Side-chain swaps in a nanobody against a DUF465 protein

The target is a DUF465 domain-containing protein from Rhodobacterales.

Target sequence: MGVDGMDFKSSIETLDKYYGRLEKGKAKKIKPSHVEKVISKLQSKEKSLLAEIADTQKDSKIKRLKRKLELLREQQERARWLQKIIGKSSGSAD

Starting nanobody: QVQLQESGGGLVQPGGSLRLSCAASGFIPRVLLSNWVRQAPGEGREWVSSIGARNGSKYYADSVKGRFTIARDNVKNTLYLLMDSLKSDDTAVYYCARLDRSPGGGGLFLLSWGQGTQVTVSS

A model of the two together, with the target as the first chain:
């Protein structure tokens, strides 16, 4: 099965929930291990999307897949920010 | 769709101060978190500071803690970064970024970026 909107929505909902806790000053209620699981899930989805793009020859489908990849990479950046805000560093710049 | 525009950058000597502003315009959704991010030439983006929309909780990267202050004016829809004790390592393009609540709900939110303002700290 390919990547669907349900997987993206679930990842977005999880990040939105955690950012909601930051909005309320509840950074300590965010477990670093849960953020790491989100990052790992997004990495797996990125791998899957890149493989699907490589296997696709139809230009219109490639455009759709690259759009999904852009959105996924935006979620990855948000997850890395969250990791830094709560004090869990994994060796990114600074 | 919110549009973000930074201003207030410039050339400053080490130890100097600057105030950056980020004006929001267009359709403005309910903000969740407002952020400053910077990028030095040839480097990746570095998160600098965030402020929460509900209670104004402020967060800072270790590299700027004690020197930078984030603030927001909800009436003007403007985000600020007050930068004191500037160092050459602070040289970068500074971007504001907003995480906004999606009108559709369901855990979706919107990430919007400004155009950037250059800060150069040189002796």
């Amino acid at each position: 099965m390919g990547v669907d909107g349900m997987d993206f929505k679930s990842s977005i909902e999880t990040l939105d929930k955690y950012y909601g806790r930051l909005e309320k000053g509840k950074a300590k209620k965010i477990k670093p291990s849960h953020v790491e699981k989100v990052i790992s899930k997004l990495q797996s989805k990125e791998k899957s999307l890149l493989a699907e793009i490589a296997d696709t020859q139809k230009d219109s489908k490639i455009k759709r897949l690259k759009r999904k990849l852009e959105l996924l990479r935006e979620q990855q950046e948000r997850a890395r920010w969250l990791q830094k805000i709560i004090g869990k560093s994994s060796g990114s710049a600074d | 769709q919110v549009q973000l525009q930074e201003s207030g950058g410039g050339l400053v000597q080490p130890g100097g101060s600057l105030r950056l502003s980020c004006a929001a315009s267009g359709f403005i959704p309910r903000v969740l978190l407002s952020n400053w991010v910077r990028q030095a030439p040839g480097e990746g983006r570095e998160w600098v500071s965030s402020i929460g929309a509900r209670n104004g909780s402020k967060y800072y990267a270790d590299s700027v803690k004690g020197r930078f202050t984030i603030a927001r004016d909800n009436v003007k829809n403007t985000l600020y970064l007050l930068m004191d004790s500037l160092k050459s390592d602070d040289t970068a393009v500074y971007y504001c970024a907003r995480l906004d609540r999606s009108p559709g709900g369901g855990g979706l939110f919107l990430l919007s970026w400004g155009q950037g303002t250059q800060v150069t700290v040189s002796s």

Nothing here is measured; every structure and outcome is a prediction.

Step 1. N55I/Y59N changes CDR2 of the starting design, which has no reliable pose from which to read contacts. If you make these swaps, predicted binding goes down. The variant is also unplaced, leaving the loss unexplained, and the start remains the working design.

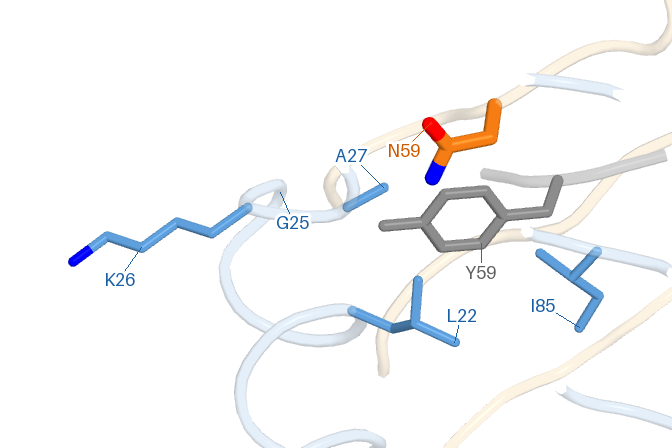
Y59N near target L22, G25 and I85, with the old side chain gray, the new orange and target residues blue. Only one of the repeated predictions is pictured each time, with dashes for its possible hydrogen bonds; the description keeps to bonds found in a majority of the models.

Step 2. R54S/L111V shortens side chains in CDR2 and CDR3, neither with defined contacts. When the pair is modeled, the complex is stabilized, and both swaps enter the working design. A pose emerges with S54 against target E23, while V111 makes no lasting contact. Serine may fit where arginine is too bulky, but neither swap is tested alone.

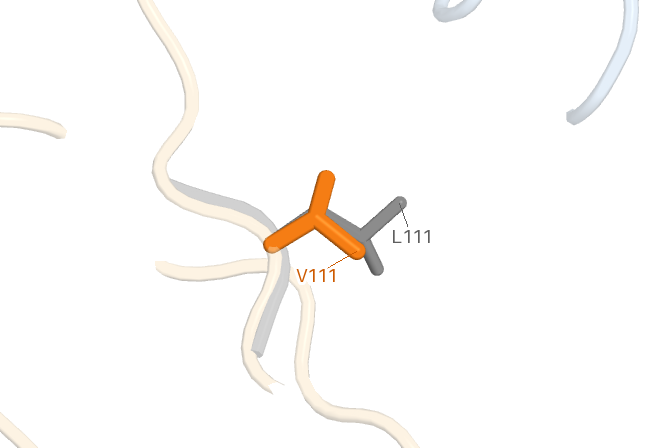
L111V, with the earlier binder laid onto the variant's pose and no target residue close enough to draw.

Step 3. V31R/L108Y enlarges CDR1's V31, which grazes target E23, and CDR3's L108, which grazes target L71, E74 and Q75. The predicted effect on binding is strongly negative. No dependable pose remains, perhaps because the larger side chains lack room.

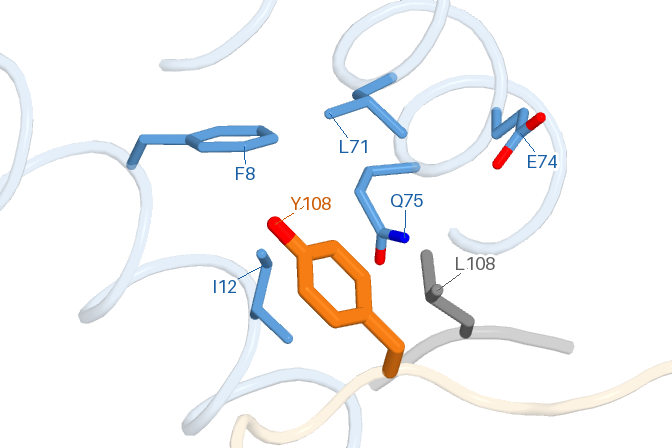
L108Y near target L71, E74 and Q75.

Step 4. L33Y/A53V/S57F/G106E spans all three loops. L33 rests on target Y19, A53 brushes target E23, S57 hydrogen-bonds to target G25's backbone, and G106 skims target I12 and D16. Predicted affinity worsens sharply. The binder cannot be placed, and since every swap adds bulk, crowding is plausible.

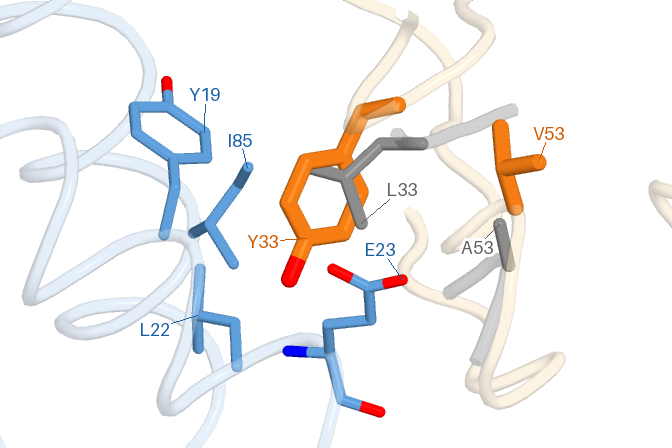
L33Y/A53V near target Y19, L22, E23 and I85.

Step 5. L32I/L108P replaces a CDR1 leucine lying against target E23 and the CDR3 leucine grazing target L71, E74 and Q75. The binder is now expected to bind far more readily, and both swaps are kept. In a shifted pose, I32 still meets target E23, while P108 lightly touches target I12 and D16. Framework R45 gains a salt bridge to target E77, W47 meets target W81 as N35 and L99 leave it, and S54 forms a backbone-to-backbone hydrogen bond with target E23. S57 loses its bond. Branched isoleucine and cyclic proline both restrict the backbone and may favor this seating.

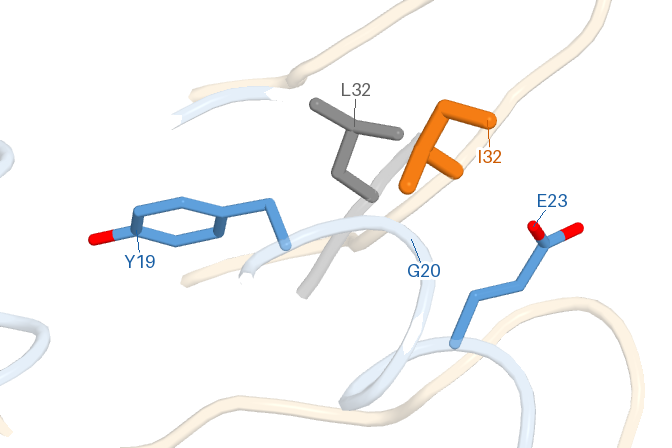
L32I near target Y19, G20 and E23.

Step 6. S54Q/P108K replaces the serine that hydrogen-bonds to target E23 and contacts target K24, along with the proline near target I12 and D16. If you make these swaps, predicted binding falls steeply. The pose moves: Q54 keeps the backbone bond but loses the second hydrogen bond and target K24, K108 grazes target E74, and F109 leaves target D16. Longer, more flexible side chains may unsettle both loops.

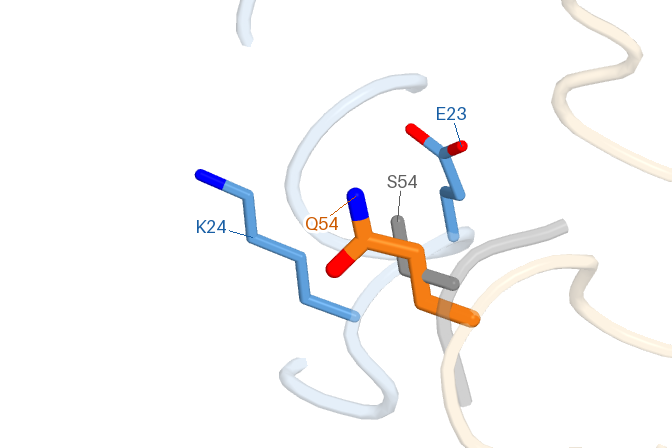
S54Q beside target E23 and K24.

Step 7. R30Y/I32K/S54K/F109N alters three residues touching target E23, R30 through a salt bridge, plus F109, which lies against target D16 and makes a backbone hydrogen bond to it. When this set is modeled, the complex is greatly destabilized. Y30, K32 and K54 all reach target E23, but N109 disengages, the pose shifts, and R45 loses its bridge. The lysines form no salt bridges, so added positive charge apparently offers little compensation.

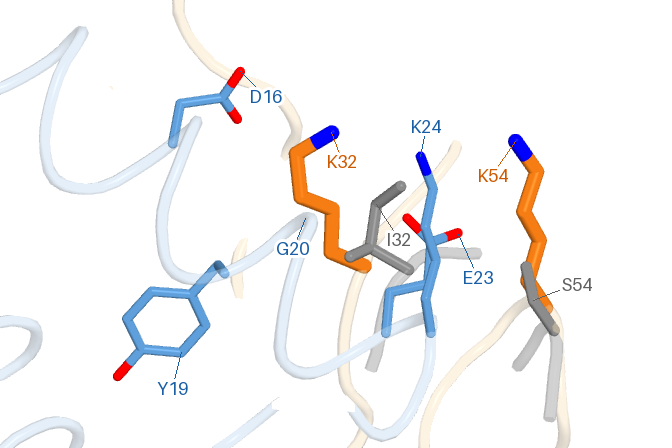
I32K/S54K near target Y19, G20, E23 and K24.

Step 8. N55W/Y59W replaces residues that hydrogen-bond to the target backbone at K24 and L22, respectively; Y59 also leans on target I85. The computed effect on binding is heavily negative, with no credible pose. Bulky tryptophans probably cannot reproduce these closely spaced polar contacts.

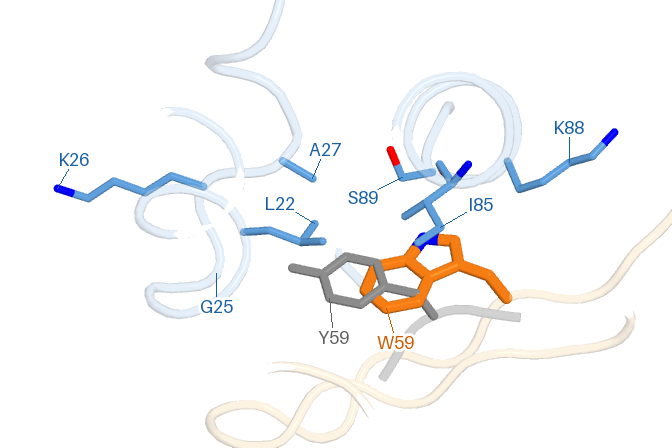
Y59W near target L22, I85, K88 and S89.

Step 9. I32N/L99Y changes the isoleucine on target E23 and a CDR3 leucine on target Y19. Modeled affinity is much worse. N32 hydrogen-bonds to target E23 and Y99 spans target Y19 and W81, but the binder shifts, breaking the backbone bonds from S54 to target E23 and from F109 to target D16. These losses seem to outweigh the local gains.

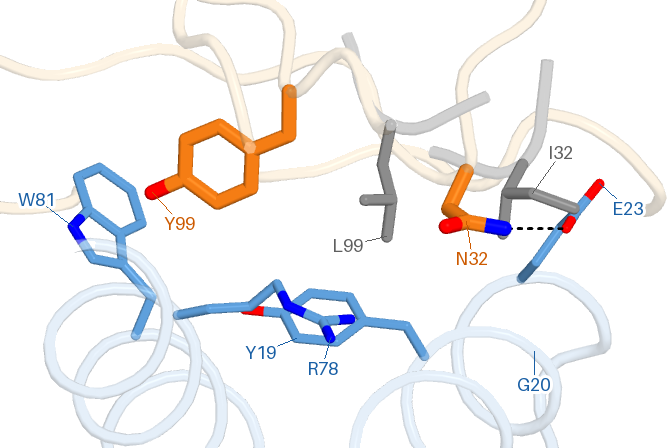
I32N/L99Y near target Y19, E23 and W81.

Step 10. R30S/G52V/G107S/F109L replaces the arginine bridging to target E23, a glycine grazing target L22 and E23, a glycine without a stable partner, and the phenylalanine on target D16. The binder is now predicted to bind more readily, and all four swaps join the working design. V52 rests on target L22, S107 hydrogen-bonds to target D16, and L109 lies against that same aspartate. The pose shifts, bringing L33 onto target W81 and I85. The added packing may outweigh losing R30's bridge and S54's backbone-to-backbone bond, though no single swap can be credited.

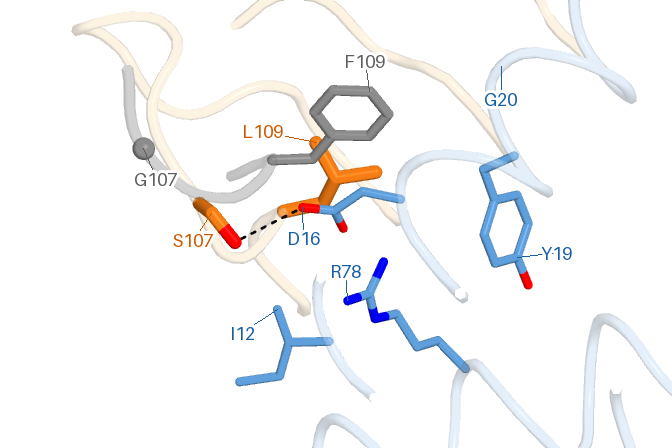
F109L/G107S near target I12, D16, Y19 and R78.

Step 11. I32T/L33M/S54D/R101N changes L33, which contacts target Y19, W81 and I85, and three partners of target E23, including salt-bridging R101. If you make these swaps, predicted binding drops greatly. The pose becomes uncertain, possibly because removing a positive charge and adding a negative one disfavors approach to the glutamate.

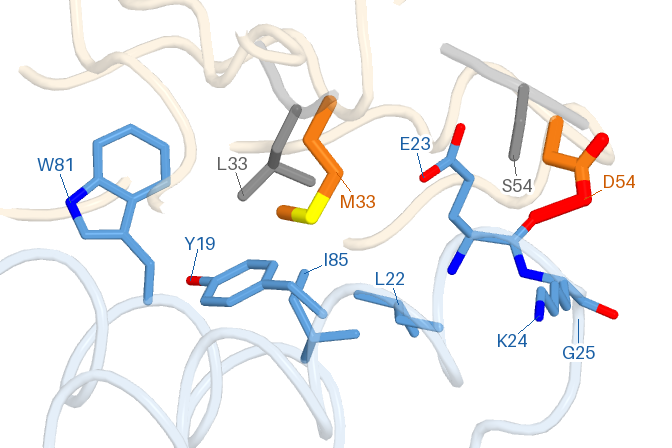
L33M/S54D near target Y19, E23, W81 and I85.

Step 12. I32R/R101E replaces the isoleucine against target E23 and the arginine bridging to it. When the pair is modeled, the complex is severely destabilized. R32 supplies a new bridge to target E23, but E101 has no lasting partner and L33 loses target W81 and I85. Repulsion at E101 and lost hydrophobic packing may both contribute.

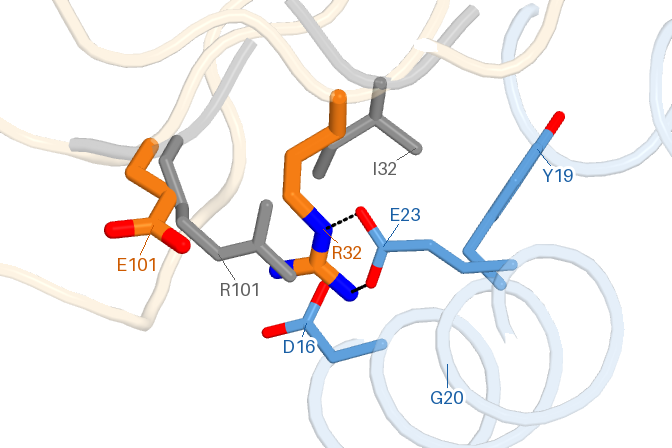
I32R/R101E near target D16, Y19 and E23.

Step 13. L33G/N55T/P108G/L109V alters the leucine on target Y19, W81 and I85, the asparagine bonded to target E23's backbone, the lightly touching proline, and the leucine on target D16. The predicted effect on binding is sharply negative. No trustworthy pose results; the glycines probably remove packing surface and loosen the loops.

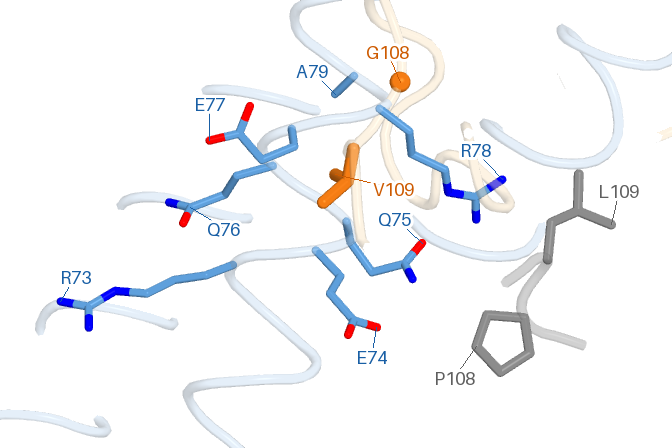
L109V/P108G near target E74, Q75 and R78, with the variant laid onto the earlier design's pose.

Step 14. R98G/L109F changes a CDR3 arginine with no persistent target contact and the leucine on target D16. Computed affinity worsens greatly. G98 likewise has no partner, and the shifted pose leaves F109 just brushing target Q75 and R78. S107 loses its bond to target D16, and V111 leaves target R78. Earlier working designs tolerate F109, so its surroundings, or added flexibility at G98, may matter.

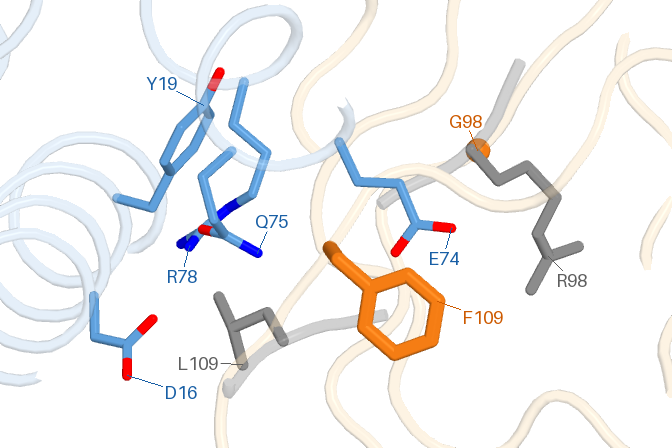
L109F/R98G near target D16, Q75 and R78.

Step 15. L33F/N55T/L109F/V111T revisits L33 on target Y19, W81 and I85, N55 on target E23 and L109 on target D16, and replaces V111, which rests on target E74, R78 and W81. The binder is now expected to bind less readily. F33 retains all three partners, but T55 loses the hydrogen bond, and F109 and T111 disengage. These lost contacts are the likely cost.

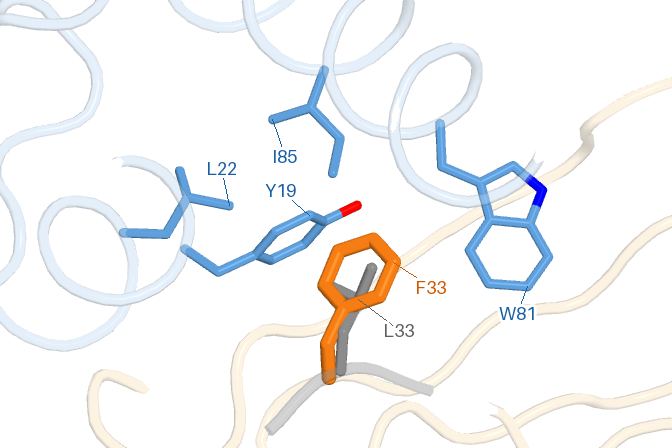
L33F near target Y19, W81 and I85.

Step 16. L33D/L109V exchanges the leucine on target Y19, W81 and I85 and the one on target D16. If you make these swaps, predicted binding goes far down, and no pose is reliable. Burying aspartate against a hydrophobic patch is probably costly, although the shorter V109 may contribute.

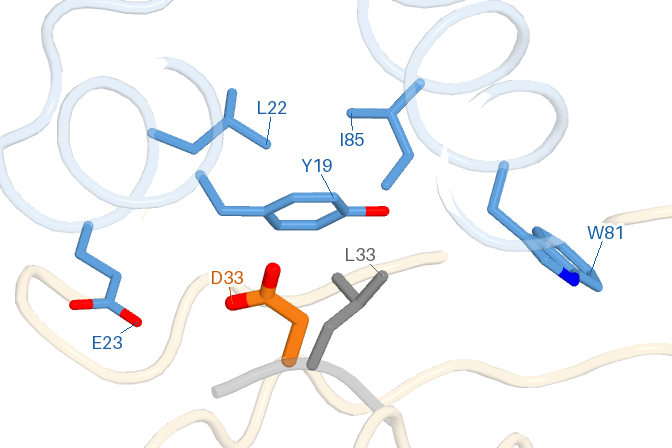
L33D near target Y19, L22, W81 and I85.

The best design comes from step 10 and carries R30S/L32I/G52V/R54S/G107S/L108P/F109L/L111V. It is predicted to bind far better than the start, with a confidently modeled interface.

Final nanobody: QVQLQESGGGLVQPGGSLRLSCAASGFIPSVILSNWVRQAPGEGREWVSSIVASNGSKYYADSVKGRFTIARDNVKNTLYLLMDSLKSDDTAVYYCARLDRSPGGGSPLLVSWGQGTQVTVSS

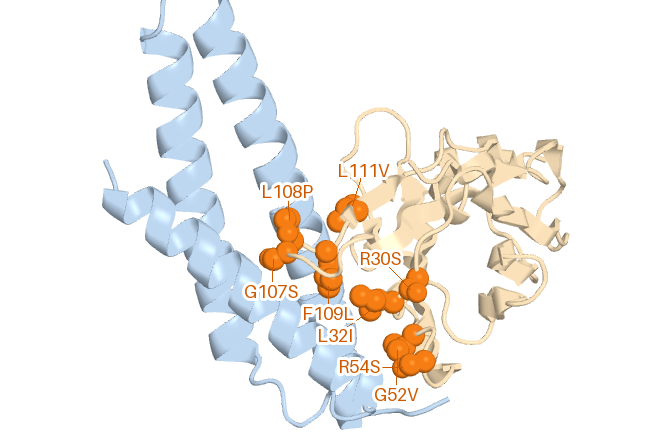
The whole final complex, with the target pale blue, the binder pale orange and side chains that differ from the start as orange spheres.

The predictions favor a binder that covers target Y19, W81 and I85 with nonpolar side chains. L33 touches all three, supported by W47, L99, V111 and W113, while V52 covers target L22. Around target E23 they favor aliphatic I32, small polar S54 and N55 for hydrogen bonds to its backbone, and positive R101. Near target D16 they favor hydrogen-bonding S107, rigid P108 and aliphatic L109. Framework R45 and D62 add salt bridges to target E77 and K88.

Because the swaps come in groups, these individual preferences are inferences. The predictions disfavor combinations that put polar or charged residues at binder position 32, replace L33, N55 or P108, enlarge or charge S54, or remove R101's positive charge. A new local contact seems worth little when it pulls the rest of the interface out of place.